# Antibody design against phosphoglucosamine mutase

The target is phosphoglucosamine mutase from *Thermosulfurimonas dismutans*.

Target sequence: MSVPQVLKNVKVKVKKPLDEIEGLSEKVRSIKEMLGDKGRILVRPSGTEPKYRVMVEGEDRGFIEELAEEVADFIKQRLC

Starting antibody Fv, with each chain numbered sequentially: VH: EVQLQESGAELVRPGTSVKMSCKAAGYTFQGVWYGWVKQRPGHGLEWIGDIYQSRGKVNYNEKFKGKATLTADTSSSTAYMQLSSLTSEDSALYYCARHDDVIPWVFQYWGQGTLVTVSA VL: DIVMTQSPASLSASVGETVTITCRASENIGNALTWYQQKQGKSPQLLVYNADRLAEGVPSRFSGSGSGTQFSLKINSLQPEDFGSYYCQHLIYRKFTFGTGTKLEIK

Structure prediction before any mutation:
């Protein structure tokens, strides 16, 4: 079974552990709670590059694209 | 410390348009949503739409499509709402509100409201 | 569209009482339910998000509960500053809807 998925690559100036990006853990947790079983979100660093990947899954492609952009922008504002 | 200052009260005639503003003062966050909410006595709160300030993306309540137009000027940290084809039904207090940037989909900061009175 | 119905529409209570306000969604909204408090003559303020999480600075006498279609806001030991209107609100797929409101008057 396949649901729509969006991936955003976020280039940054300084790479930090995810739990050191102010507010990100709480933001991701709150999104997971609001989505419940209707979607998924995952944020992880990308290999050795100063880059993060934001993945969102859900039934509504427009909605998950908005959400992925919001999280990507959140990361950029703290690490660029 | 985010403060939202809305433009002043408007007394306008039916059939005209009005444009109101919402300026974020002090500290400006990019990458956040600003929403507009209508309040009439006896009708509670009604969501009009949201704008993603840094990218100009807008989501409207279907009821207000064609009635409301949301825009923003990122350089001045100001969101705007224009109401067109005014009728007495549009007489209301209009709040601007800013989403929290961590907690999704909640209005954390609110302006003081712009009172619009539509009178013949 | 989802309809959010609050009950009661108004109530009067004395300082020190415990009151409960309810919000019913016409469809299952999971825990995507927010509560706002609006004091007389003031702008709304965030009170509870995700059904049961208190916003920063909100006294612990407030509590939210529920999921699906039935939600409650409880105020233990009512204080004079608690009077005003309370609104629930939901979001699913960028559709925001406020509840009908509950006016809390202090006797």

All structures here, and all gains, losses and neutral effects on binding, are computed estimates rather than measurements.

## Round 1: heavy p.Asp101Phe

Heavy p.Asp101Phe is predicted to impair binding. In CDR-H3, Asp101 forms a salt bridge with target Arg78 and a backbone hydrogen bond to target Lys27. Phenylalanine keeps the backbone bond and rests against target Phe74, but cannot pair with the arginine. Two polar contacts elsewhere also disappear. The new packing apparently does not repay these losses, and the starting design remains the parent.

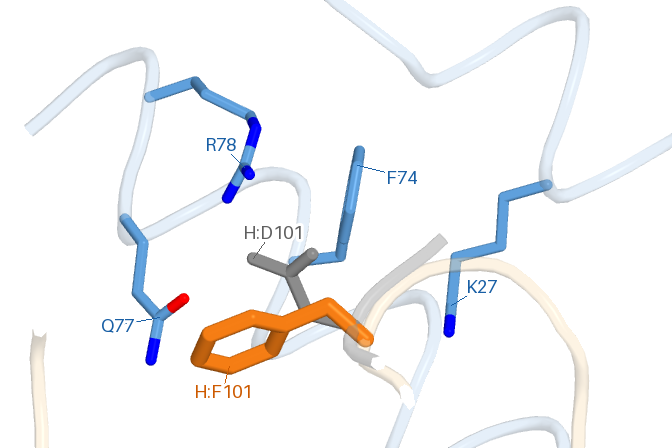
Heavy p.Asp101Phe near target Lys27, Phe74 and Arg78, with the old side chain gray, the new one orange and target residues blue. Each close-up shows one of several predicted models, with close polar atoms joined by dashes; the text follows the consensus of the predictions, so the two can differ.

## Round 2: heavy p.Tyr52Leu / light p.Tyr93Phe

For heavy p.Tyr52Leu / light p.Tyr93Phe, the predicted effect is negative. Heavy Tyr52, in CDR-H2, lies against target Glu70 and hydrogen-bonds to Asp73, which leucine only grazes. In CDR-L3, light Phe93 keeps the tyrosine's contact with target Asp60 but exchanges Phe63 for Gly62. Either mutation could be responsible, and neither is kept.

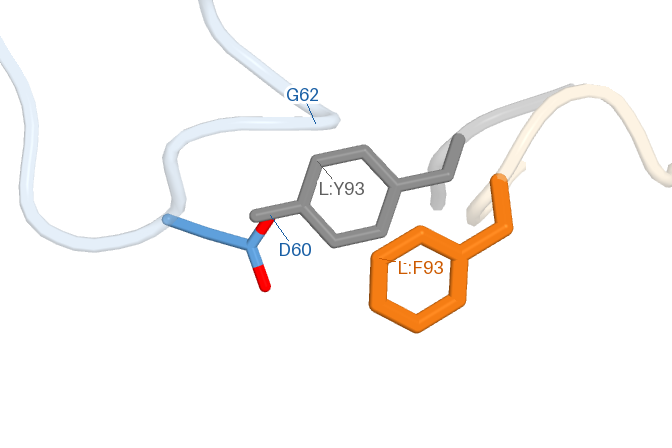
Light p.Tyr93Phe beside target Asp60 and Gly62, with the old binder superimposed on the new pose.

## Round 3: light p.Tyr93Ser

Light p.Tyr93Ser is predicted to improve binding. The ring that leaned on target Asp60 and Phe63 gives way to a short side chain that hydrogen-bonds to Asp60. Elsewhere, heavy Val102, heavy Trp105 and light Asn31 gain contacts, although light Arg94 loses its salt bridge to target Glu66. The benefit may come as much from this resettling as from the serine's own bond. This design becomes the parent.

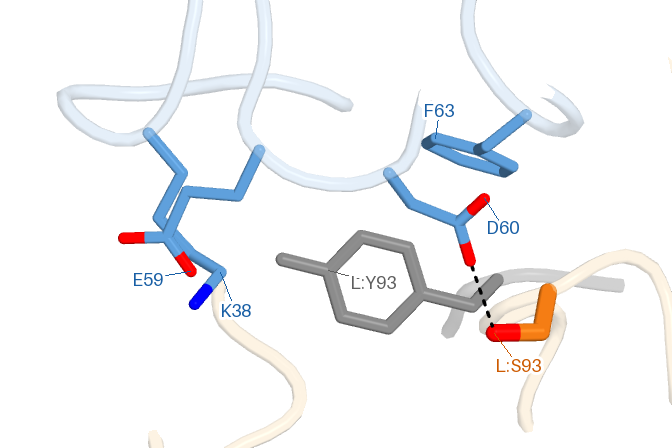
Light p.Tyr93Ser with target Lys38, Glu59, Asp60 and Phe63.

## Round 4: heavy p.Phe29Asp

The predicted effect of heavy p.Phe29Asp is negative. Phe29, in CDR-H1, hardly reaches target Gln77, whereas aspartate hydrogen-bonds to it and forms a salt bridge with Arg78. Light Asn50 loses a hydrogen bond to target Ser30, but overall the contacts do not explain the result. A phenylalanine here usually anchors the loop in the antibody's core, so the cost may be internal. The parent stays.

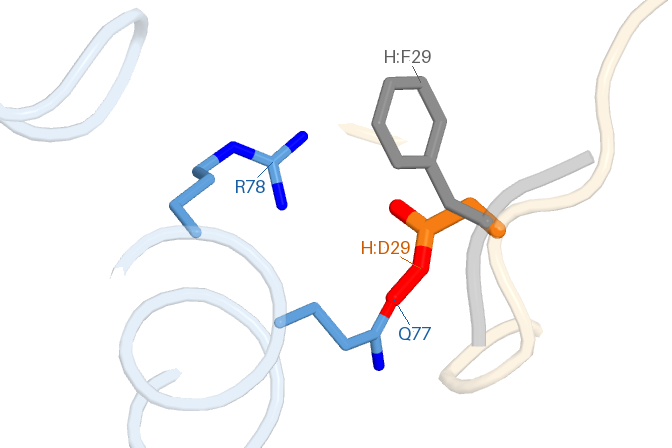
Heavy p.Phe29Asp next to target Gln77 and Arg78.

## Round 5: heavy p.Pro104Lys

Heavy p.Pro104Lys is predicted to impair binding. This CDR-H3 proline sits against target Ile31 and Met34. Lysine retains Ile31, loses Met34, and adds a salt bridge to Glu70 and a backbone hydrogen bond to Ser30. Meanwhile, heavy Val102 and Trp105 each lose a contact. I suspect that proline both shapes the loop and suits this nonpolar patch better than a charged residue does. The mutation is dropped.

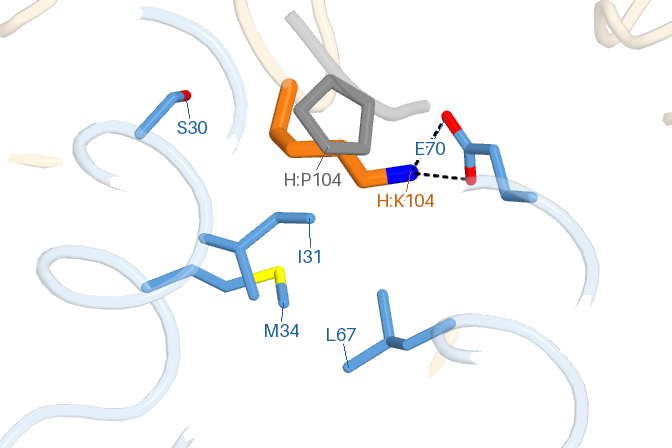
Heavy p.Pro104Lys among target Ser30, Ile31, Met34, Leu67 and Glu70.

## Round 6: heavy p.Val102Trp

With heavy p.Val102Trp, the predicted effect is strongly negative. Val102 of CDR-H3 nestles against target Glu26, Lys27 and Phe74, with a backbone hydrogen bond to Lys27. The tryptophan variant cannot be placed reliably on the target, so its contacts are unknown. The likeliest reading is that an indole is too large for this spot between helices. Valine stays.

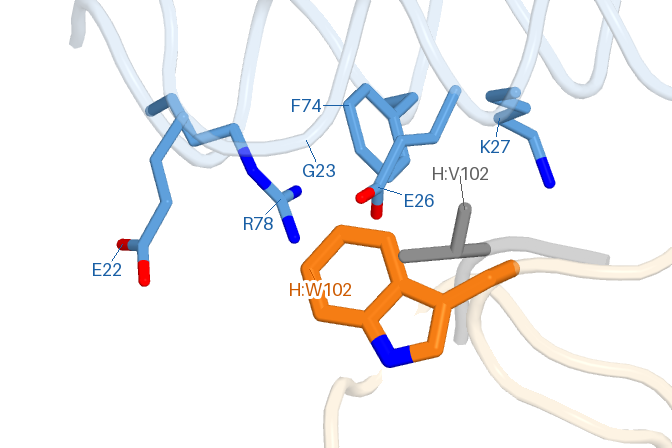
Heavy p.Val102Trp with nearby target residues, including Glu26, Lys27 and Phe74.

## Round 7: heavy p.Asp101Glu

Heavy p.Asp101Glu has a positive predicted effect on binding. In the current parent, Asp101 still makes its backbone bond to target Lys27 but no longer pairs with Arg78. Glutamate restores that salt bridge, presumably because its extra methylene gives the necessary reach. Light Asn31 and Ala32 also gain contacts with target Met34 as heavy Pro104 releases it. The mutation is carried forward.

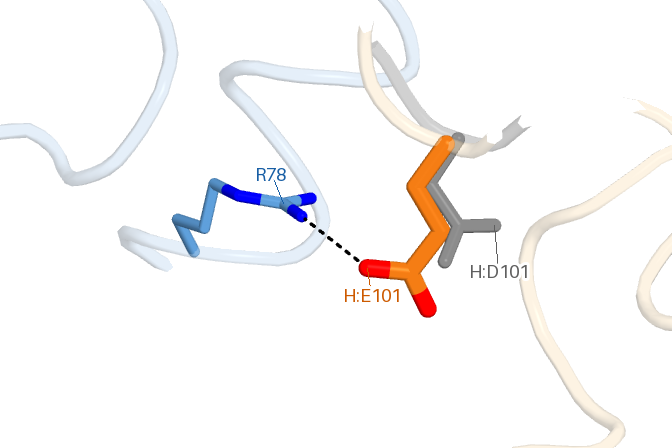
Heavy p.Asp101Glu and target Arg78.

## Round 8: heavy p.Glu101Ile / light p.Asn50Tyr

Together, heavy p.Glu101Ile / light p.Asn50Tyr are predicted to impair binding severely. Heavy Ile101 trades the salt bridge with target Arg78 for contact with Phe74, much as phenylalanine did. In CDR-L2, light Asn50 hydrogen-bonds to target Ser30 and Glu33, while tyrosine keeps only the packing against Met34. Light Asn31 loses its hold on Met34 too. Both mutations remove polar interactions, so the damage cannot be assigned to one. The parent is unchanged.

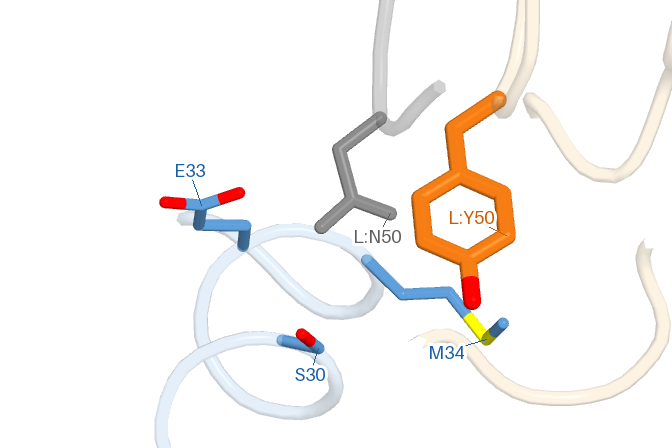
Light p.Asn50Tyr facing target Ser30, Glu33 and Met34.

## Round 9: heavy p.Gly31Leu / light p.Asn28Arg

The pair heavy p.Gly31Leu / light p.Asn28Arg has a negative predicted effect. In CDR-H1, leucine packs against target Gln77, which glycine only brushed. In CDR-L1, arginine replaces a glancing contact with target Lys38 by putting a positive charge beside it. Light Asn31, Ala32 and Ile92 also lose contacts. Repulsion is a plausible cause, though the arginine is not tested alone. Both mutations are discarded.

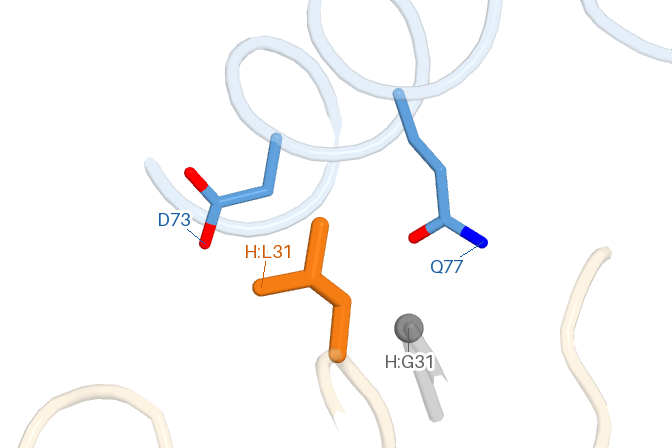
Heavy p.Gly31Leu near target Asp73 and Gln77.

## Round 10: heavy p.Gly31His

Heavy p.Gly31His leaves predicted binding about the same. Like leucine, histidine turns the faint contact with target Gln77 into real packing, and heavy Trp105 picks up target Met34. The position evidently has room for a side chain, but filling it seems to earn little. The parent keeps its glycine.

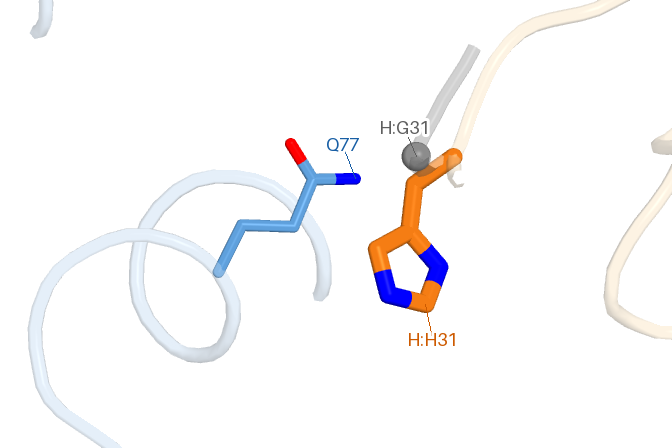
Heavy p.Gly31His beside target Gln77.

## Round 11: heavy p.Tyr52Phe / light p.Ile92Tyr

Heavy p.Tyr52Phe / light p.Ile92Tyr is predicted to improve binding. In this parent, heavy Tyr52 lies against target Asp73 and hydrogen-bonds to Gln77, whereas phenylalanine makes only marginal contact with Gln77. In CDR-L3, light Ile92 packs against target Phe63 alone, while tyrosine spans Lys38, Asp60 and Phe63. Light Arg94 also regains its salt bridge with target Glu66. The broader coverage is an attractive explanation, but the pairing leaves the credit open. Both mutations enter the parent.

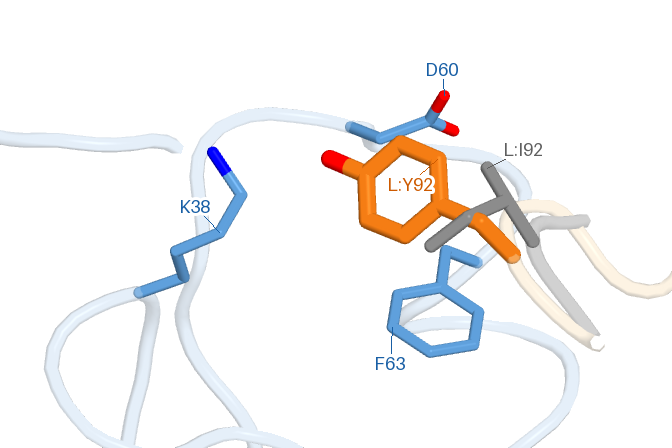
Light p.Ile92Tyr with target Lys38, Asp60 and Phe63.

## Round 12: light p.Tyr92Met

For light p.Tyr92Met, the predicted effect is negative. Methionine keeps the contact with target Phe63 but gives up Lys38 and Asp60, leaving the same narrow footprint as isoleucine. This single change supports the idea that the tyrosine contributes, probably because a broad ring with a polar tip suits a patch that is both aromatic and charged. Tyrosine is retained.

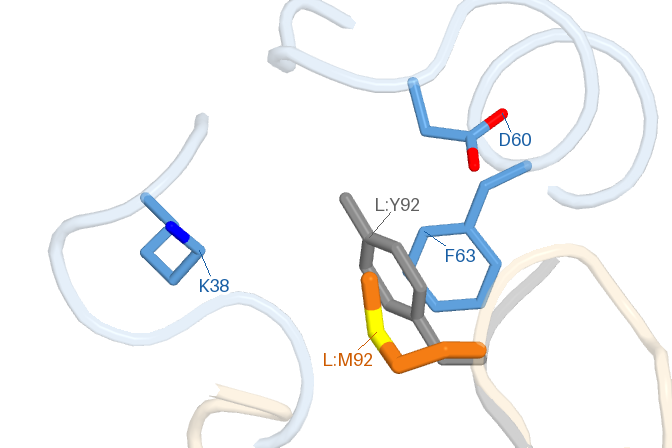
Light p.Tyr92Met with target Lys38, Asp60 and Phe63.

## Round 13: light p.Ser93Tyr

The reversion light p.Ser93Tyr is predicted to be roughly neutral. Tyrosine replaces the hydrogen bond to target Asp60 with packing, while neighboring light Tyr92 loses its own contact with that residue. Heavy Val102 gains target Phe74. Serine's advantage in round 3 therefore seems to depend on its surroundings, which now include a different residue at light 92. The parent keeps serine.

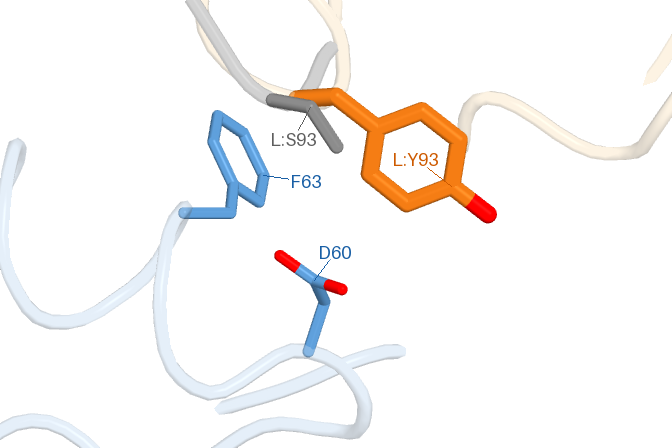
Light p.Ser93Tyr near target Asp60 and Phe63.

## Round 14: heavy p.Pro104Asp

Heavy p.Pro104Asp is predicted to impair binding sharply. Aspartate gives up the proline's contact with target Ile31 and forms a salt bridge with Lys27, but also presses its negative charge against Glu70. Contacts from heavy Gly31, light Arg53 and light Tyr92 are lost as well. Both charges have now fared poorly here despite making salt bridges. Losing the proline may be the shared cost, with repulsion adding to it for aspartate. Proline stays.

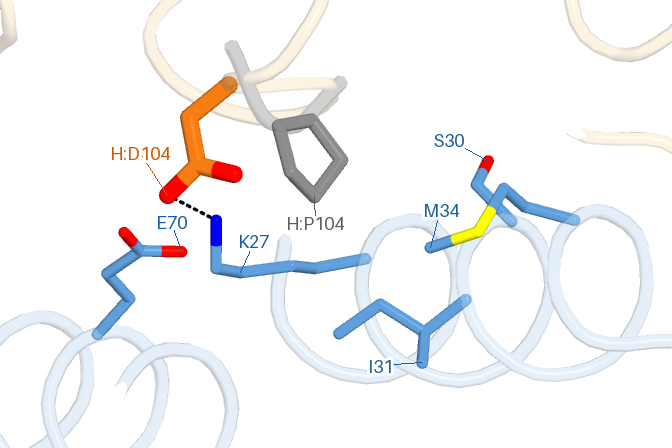
Heavy p.Pro104Asp among target Lys27, Ser30, Ile31, Met34 and Glu70.

## Round 15: heavy p.Phe52His

Predicted binding is essentially unchanged by heavy p.Phe52His. Phenylalanine skims target Gln77, and histidine skims Asp73 instead, so little is at stake locally. Heavy Trp33 loses its hydrogen bond to target Glu70 and light Arg94 its salt bridge to Glu66, with no evident penalty. The parent is retained.

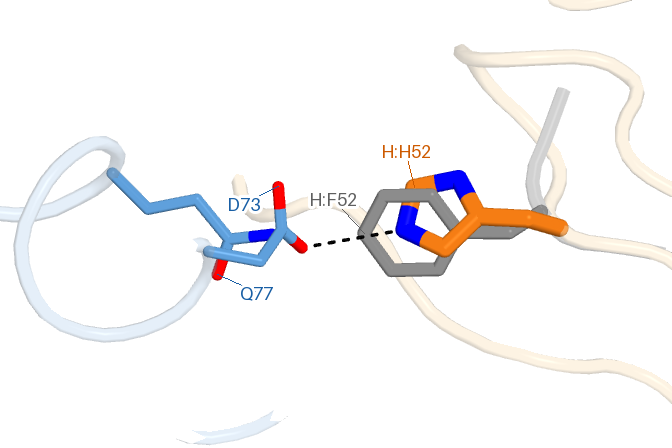
Heavy p.Phe52His near target Asp73 and Gln77.

## Round 16: heavy p.Phe52Asp

Heavy p.Phe52Asp also has a roughly neutral predicted effect. Aspartate, like phenylalanine, scarcely meets target Gln77, and the bond from heavy Trp33 to target Glu70 is again lost. Since such different side chains perform alike, heavy 52 seems peripheral in this pose. That points to light Tyr92 as the likelier source of the gain in round 11. Phenylalanine remains.

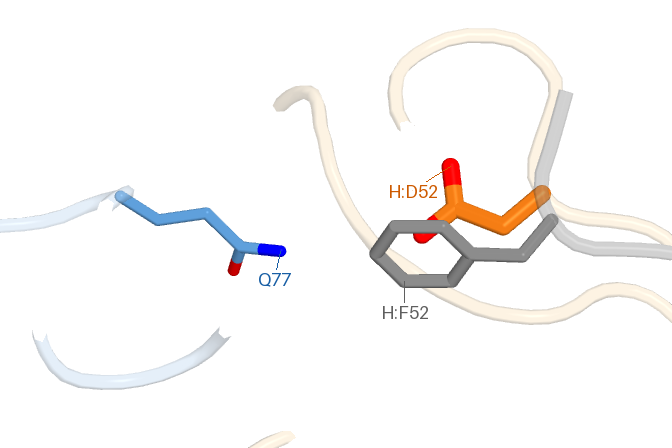
Heavy p.Phe52Asp beside target Gln77.

## The best design and what the target favors

The best design is the parent from round 11, carrying heavy p.Tyr52Phe / p.Asp101Glu and light p.Ile92Tyr / p.Tyr93Ser. It is predicted to bind far better than the starting antibody, and its interface is modelled with confidence.

Final sequence: VH: EVQLQESGAELVRPGTSVKMSCKAAGYTFQGVWYGWVKQRPGHGLEWIGDIFQSRGKVNYNEKFKGKATLTADTSSSTAYMQLSSLTSEDSALYYCARHDEVIPWVFQYWGQGTLVTVSA VL: DIVMTQSPASLSASVGETVTITCRASENIGNALTWYQQKQGKSPQLLVYNADRLAEGVPSRFSGSGSGTQFSLKINSLQPEDFGSYYCQHLYSRKFTFGTGTKLEIK

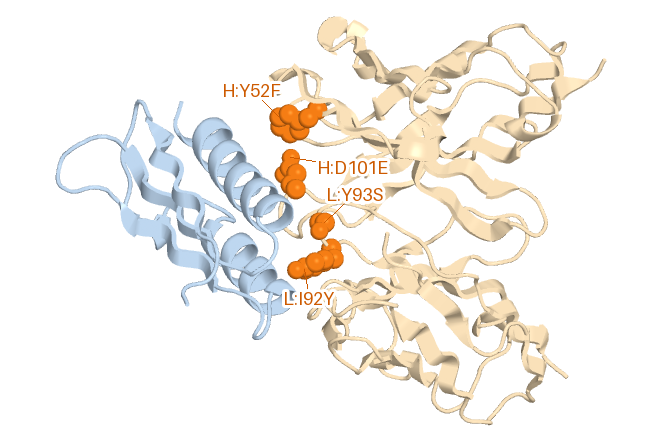
The whole final complex, with the target pale blue, the binder pale orange and side chains that differ from the start shown as orange spheres.

The predictions favor a closely fitted CDR-H3 on this largely helical surface. Heavy 101 does best with an acid long enough to reach target Arg78. Heavy 102 suits a compact valine against target Glu26 and Lys27, and heavy 104 a proline against Ile31. Heavy Trp105, never varied, covers target Phe63, Glu66, Leu67 and Glu70.

On the light chain, the predictions favor tyrosine at 92, spanning target Lys38, Asp60 and Phe63. Serine at 93 bonds to Asp60, though tyrosine does about as well in the final setting. Light Asn31 and Asn50 supply hydrogen bonds along target Ser30, Glu33 and Met34. Four basic residues, also never varied, meet the target's acids: heavy Arg55 with Asp73, heavy Lys57 with Glu69, light Arg53 with Glu33 and light Arg94 with Glu66. Heavy 31 and 52 show some tolerance for substitution.

The predictions argue against a large ring at heavy 102, a charge at heavy 104, a hydrophobic residue at heavy 101 and an acid in place of heavy Phe29. With less certainty, since these come from paired mutations, they also disfavor tyrosine at light 50 and a positive charge at light 28, beside target Lys38.